# Side-chain swaps in a minibinder against a thioredoxin domain-containing protein

The starting design was a helical minibinder of 63 residues, modelled against a thioredoxin domain-containing protein from Colwelliaceae.

Target sequence: MCFFLITIITFASQVSATDNVNVNADSNTIELLDQHLKNEIGNIVYVDFWASWCIPCRKSFPWMNNLKAQYQEQGLTIISINLDHSRELADEFLMTIPANFPVIYDPKGLIARKYKLKGMPSSFIINRQGQIVSGHVGFNLEKQLAYEKEIHTLLYQVD

Starting design: NEEEIEEYIESLDWDEIKEIFVENGSEIPFELMYDQLSSTDDEKEIEYIEKHFRSFLKELLSQ

Two binder helices formed the interface. On helix 3, Ile28 and Pro29 lay against the target's Lys108, Gly109, Ala112 and Arg113, while Leu32, Met33 and Gln36 gathered around target Trp53. Helix 4 ran from the target's Ile55, past its Ser52 and Trp53, to its His85.

All structures and changes in binding described here were computed, and none was measured. Each variant was made from, and compared with, the best design so far, called the reference. Swaps were carried forward only when a variant became the new reference.

1. S26L and E50K together left predicted affinity about the same. In a binder loop, Ser26 had made no steady contact, whereas leucine reached target Lys108. Position 50, on helix 4, stayed clear of the target with either charge. The added contact brought no evident gain for the pair.

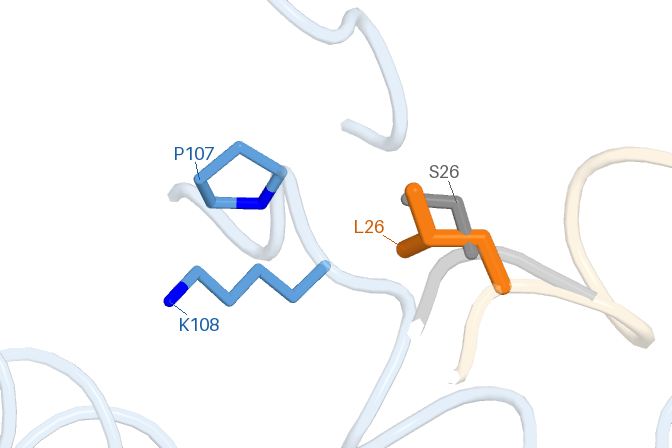
S26L beside target Pro107 and Lys108, with the old side chain in gray, the new one in orange and target residues in blue. Dashes in these pictures mark polar contacts in a single prediction; some don't hold up in repeat predictions, and the text doesn't count them.

2. With D35E and F56L, the design was expected to be a much weaker binder. Either acid at position 35 only grazed target Lys118 and Gly119. Phe56 had rested on target His85, but leucine met target Leu89 instead, and a hydrogen bond to His85 passed from the binder's Ser55 to its Ser26. Losing the aromatic ring may have unsettled this end of the interface, though neither swap was tested alone.

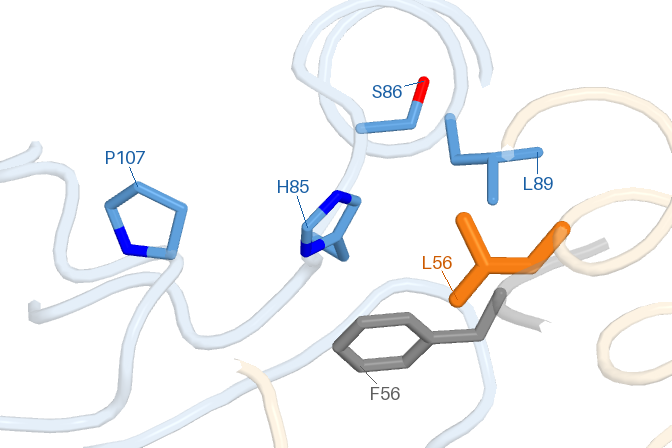
F56L with target His85, Ser86, Leu89 and Pro107.

3. M33Q made the design much less likely to bind, by the model. Met33, on helix 3, had lain against target Trp53. The variant could not be placed reliably on the target, so its contacts offered no explanation.

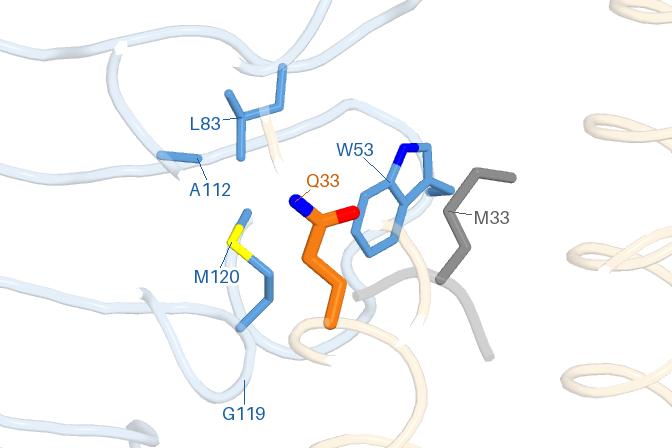
M33Q, laid onto the earlier design's pose, near target Trp53, Leu83 and Met120.

4. I28T raised predicted affinity, and this variant became the reference. On helix 3, threonine touched target Ala112 and Arg113 just as isoleucine had. It keeps a branched shape while being smaller and more polar, which may suit a spot beside a charged arginine, although no new contact accounted for the gain.

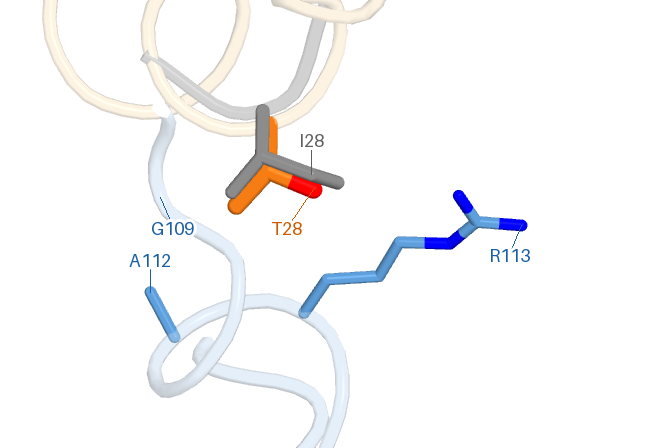
I28T with target Gly109, Ala112 and Arg113.

5. After E45D, predicted affinity was essentially unchanged. Both glutamate and the shorter aspartate leaned on target Ile55 from helix 4, suggesting that the length of this acidic side chain mattered little.

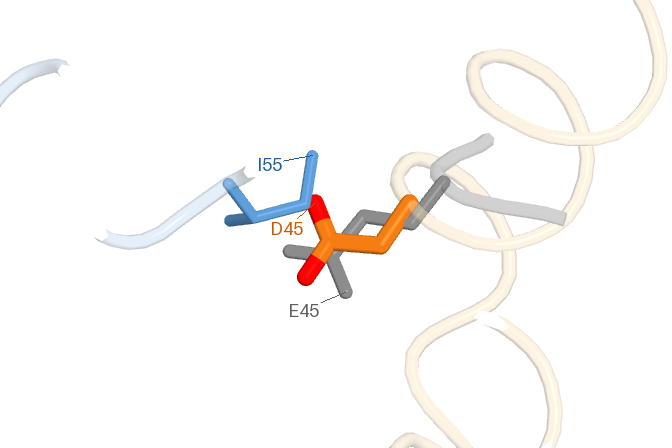
E45D beside target Ile55.

6. The Q36F variant was expected to be a weaker binder. From helix 3, Gln36 had touched target Trp53 and hydrogen-bonded to the target backbone at Ile55 and Met120. Phenylalanine spread across target Trp53, Cys54, Ile55 and Pro56, but its ring could form neither bond. The broader contact probably did not repay the loss of a polar partner for those backbone groups.

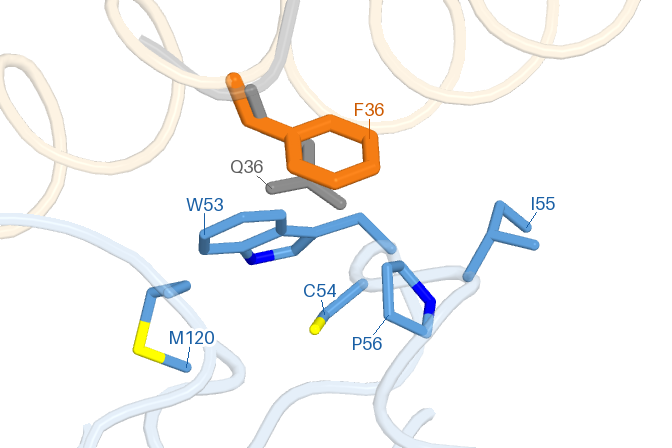
Q36F among target Trp53, Cys54, Ile55, Pro56 and Met120.

7. P29I gave a design expected to be a stronger binder, and it joined I28T in the reference. Isoleucine kept proline's contacts with target Lys108 and Gly109 and also reached target Leu83. The added hydrophobic contact is a plausible cause, though removing proline may also have affected the backbone of helix 3.

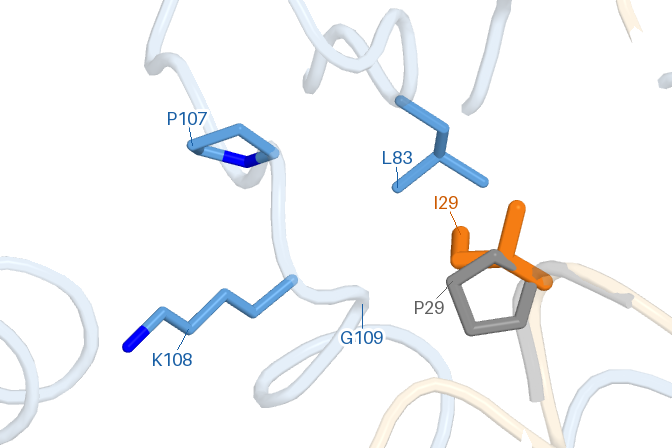
P29I with target Leu83, Pro107, Lys108 and Gly109.

8. Pairing E45D with E59T left the design about as likely to bind, by the model. Asp45 again rested on target Ile55. Further along helix 4, Thr59 kept glutamate's contact with target His85 and added a hydrogen bond to it. Such bonds compete with water, which may be why no benefit appeared.

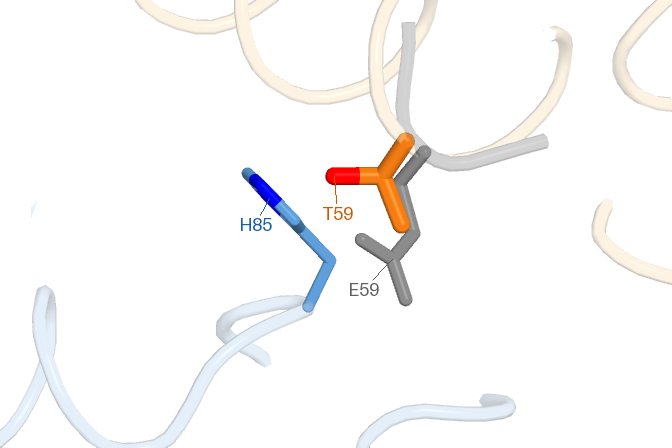
E59T beside target His85.

9. For L32V combined with E59L, predicted affinity was lower. Like Leu32, valine touched target Trp53 and the target loop from Leu117 to Met120. Leu59 stayed on target His85, and binder Asp35 gained contact with target Gly119. Since both swapped positions kept their partners, the contacts did not show which was responsible.

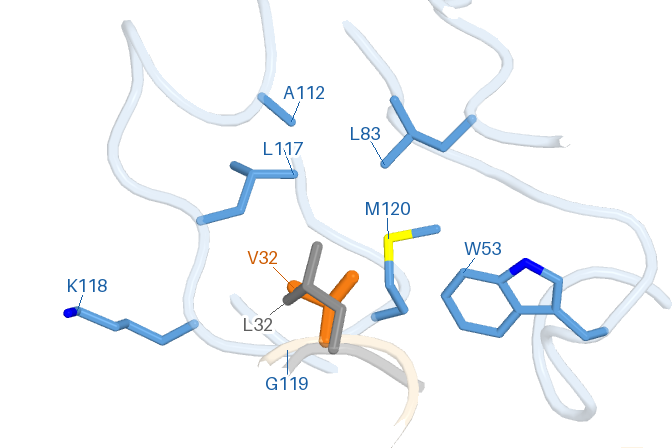
L32V, from the paired swap, with target Trp53 and Leu117 to Met120.

10. L32V alone also lowered predicted affinity, so E59L was not needed to explain the previous loss. Valine met the same target residues as leucine, but it is a carbon shorter and may have filled the space between target Trp53 and the loop less snugly.

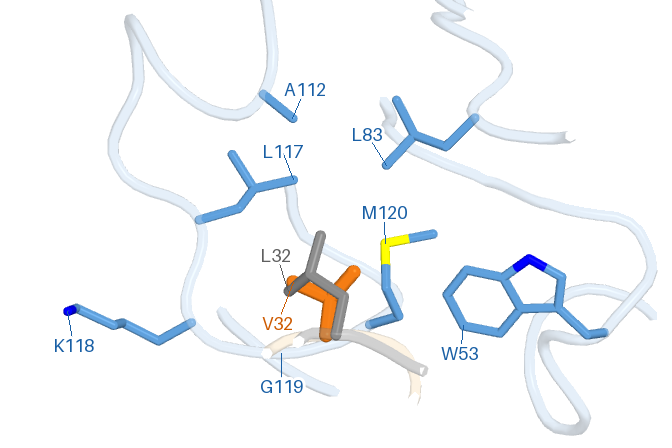
L32V with target Trp53, Leu83, Ala112 and Leu117 to Met120.

11. A variant carrying L32A and Y48N was far less likely to bind, by the model. Ala32 kept target Trp53 but lost the whole stretch from Leu117 to Met120. In the reference, Tyr48 on helix 4 touched target Ser52 and Ile55 and hydrogen-bonded to the Ser52 backbone and target Arg58. Asparagine merely brushed target Ser52 and Trp53. Both helices thus lost contacts, and new ones elsewhere did not compensate, but the cost could not be divided between the swaps.

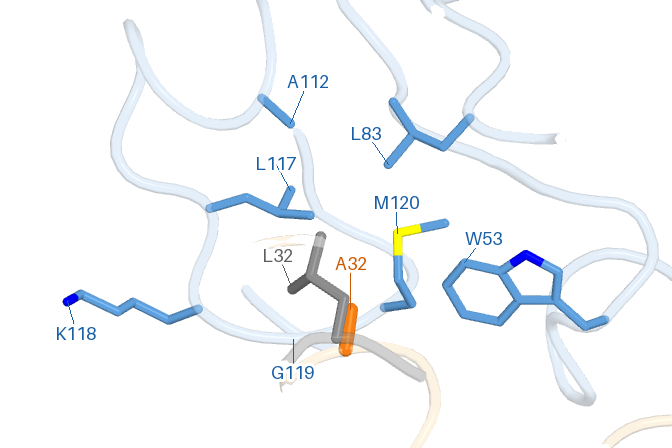
L32A with target Trp53 and Leu117 to Met120.

12. With I49A, predicted affinity was much lower. Ile49, on helix 4, had only skimmed target Trp53 and Ile55, and alanine made no steady contact. Yet binder Leu32 lost its contact with Trp53, and binder Gln36 lost its bond to the backbone of target Met120. Ile49 therefore seems to have braced the helix 3 residues that met the target.

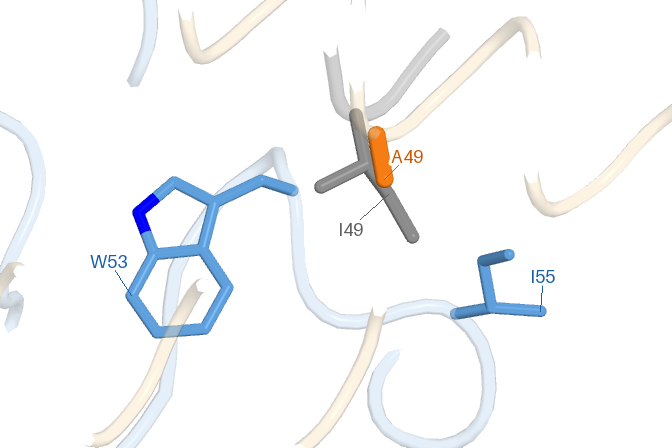
I49A near target Trp53 and Ile55.

13. E45F and I49T together were expected to make a far weaker binder. Phe45 rested on target Ile55 as glutamate had, while Thr49 lost isoleucine's light contact with the target. Binder Gln36 again lost its bond to target Met120, gaining one to the backbone of target Trp53. The resemblance to I49A points to position 49, although a cost from E45F cannot be excluded.

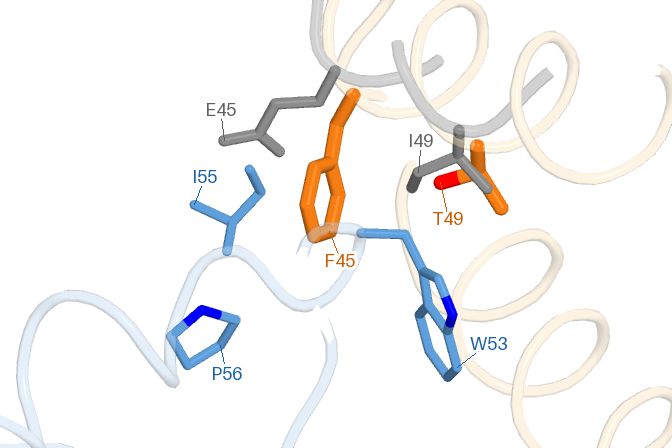
E45F and I49T with target Trp53, Ile55 and Pro56.

14. Y48W made no appreciable difference to predicted affinity. Tryptophan kept the hydrogen bond to the backbone of target Ser52, but gave up tyrosine's packing and its bond to target Arg58. A large aromatic residue able to donate that backbone bond may have been sufficient here.

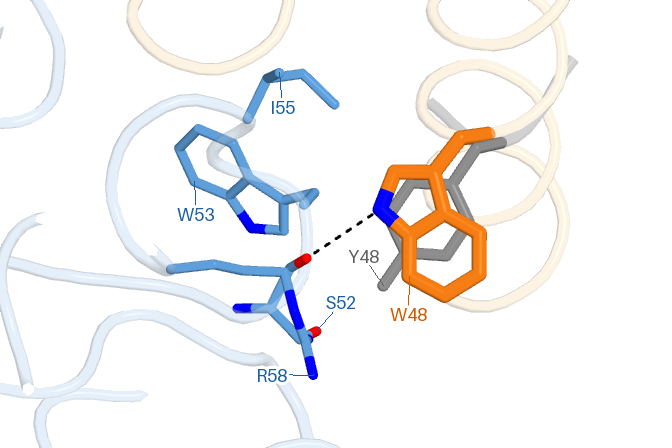
Y48W with target Ser52, Trp53, Ile55 and Arg58.

15. The swap L32I left the design much less likely to bind, by the model. Isoleucine touched target Trp53 and Leu117 to Met120 just as leucine had, so the contacts did not explain the loss. The two are the same size, but isoleucine, like valine, branches next to the backbone, which suggests that this site was sensitive to shape.

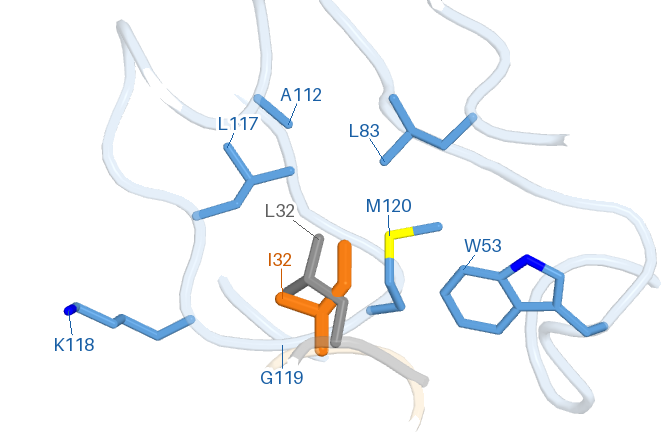
L32I among target Trp53, Leu83, Ala112 and Leu117 to Met120.

16. M33L sharply lowered predicted affinity. Leucine still lay against target Trp53, so a hydrophobic contact alone was evidently not enough. Its branched end may have fitted beside the ring less well than the flexible, unbranched chain of methionine.

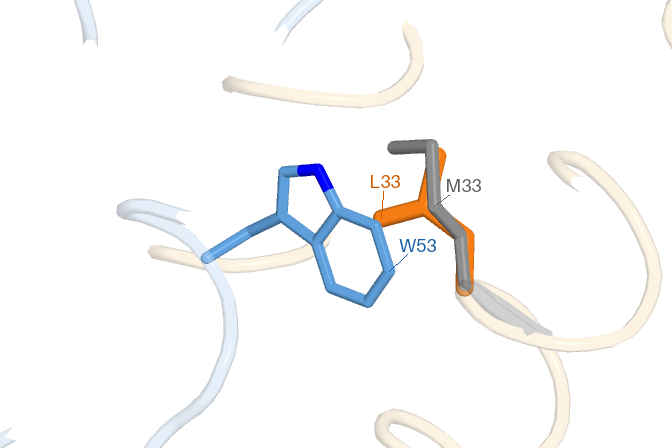
M33L beside target Trp53.

17. Together, D35S and E59A were expected to make neither a stronger nor a weaker binder. Asp35 had been in faint contact with target Lys118 and Gly119, and serine grazed only Lys118. Ala59 gave up most of glutamate's contact with target His85. Both acids appeared dispensable.

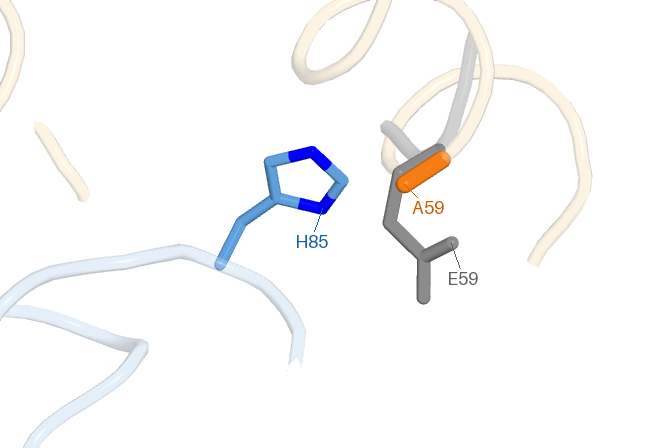
E59A beside target His85.

18. When M33Q was combined with L60I, predicted affinity was higher, and the variant became the reference. Gln33 lay against target Trp53 as methionine had and added a hydrogen bond to it. Position 60, on helix 4, had no steady target contact before or after. Elsewhere, binder Asn24 and Ser26 engaged target Lys108, and binder Glu59 hydrogen-bonded to target His85. M33Q had fared very poorly in variant 3, so its effect seems to have depended on L60I, the earlier I28T and P29I, or some combination. Neither new swap could be credited alone.

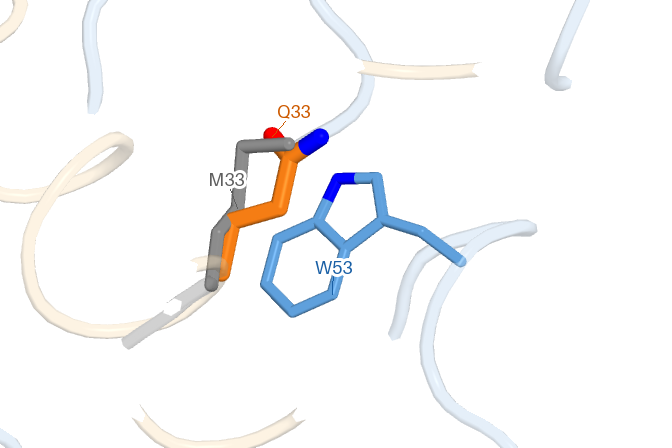
M33Q beside target Trp53.

The best design overall carried I28T, P29I, M33Q and L60I. It was expected to be a much stronger binder than the starting design, and its interface was modelled with confidence.

Final design: NEEEIEEYIESLDWDEIKEIFVENGSETIFELQYDQLSSTDDEKEIEYIEKHFRSFLKEILSQ

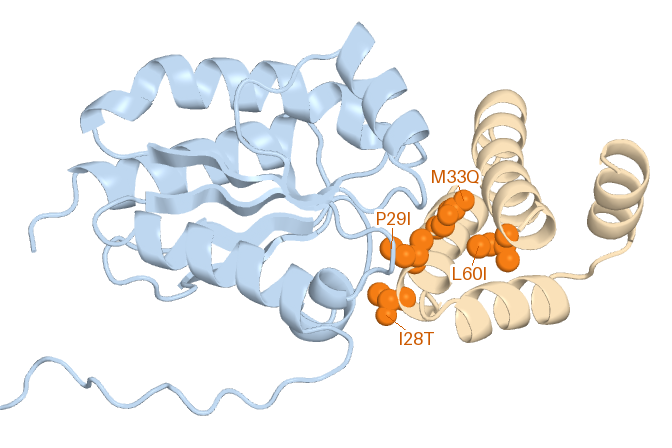
The final complex, with the target in pale blue, the binder in pale orange and the side chains that differ from the start as orange spheres.

Against this target, the predictions favored an interface built around its Trp53 and its loop from Leu117 to Met120. On binder helix 3, they preferred leucine at 32 to fit against that loop, and glutamine at 36 to bond with the target backbone. Position 33 did best with an unbranched chain beside target Trp53: methionine or, only in the final setting, glutamine. A small polar threonine suited 28, and a hydrophobic isoleucine reaching target Leu83 suited 29.

On helix 4, the predictions favored an aromatic hydrogen-bond donor at 48, a supporting isoleucine at 49 and, less certainly, phenylalanine at 56. Binder His52 and Ser55 hydrogen-bonded to target Ser52 and His85, respectively, but were never varied. Binder positions 35, 45 and 59 tolerated some change. By the model, the swaps to avoid were those that shortened or reshaped Leu32, put leucine at 33, traded the hydrogen bonds of Gln36 for bulk, or trimmed Ile49.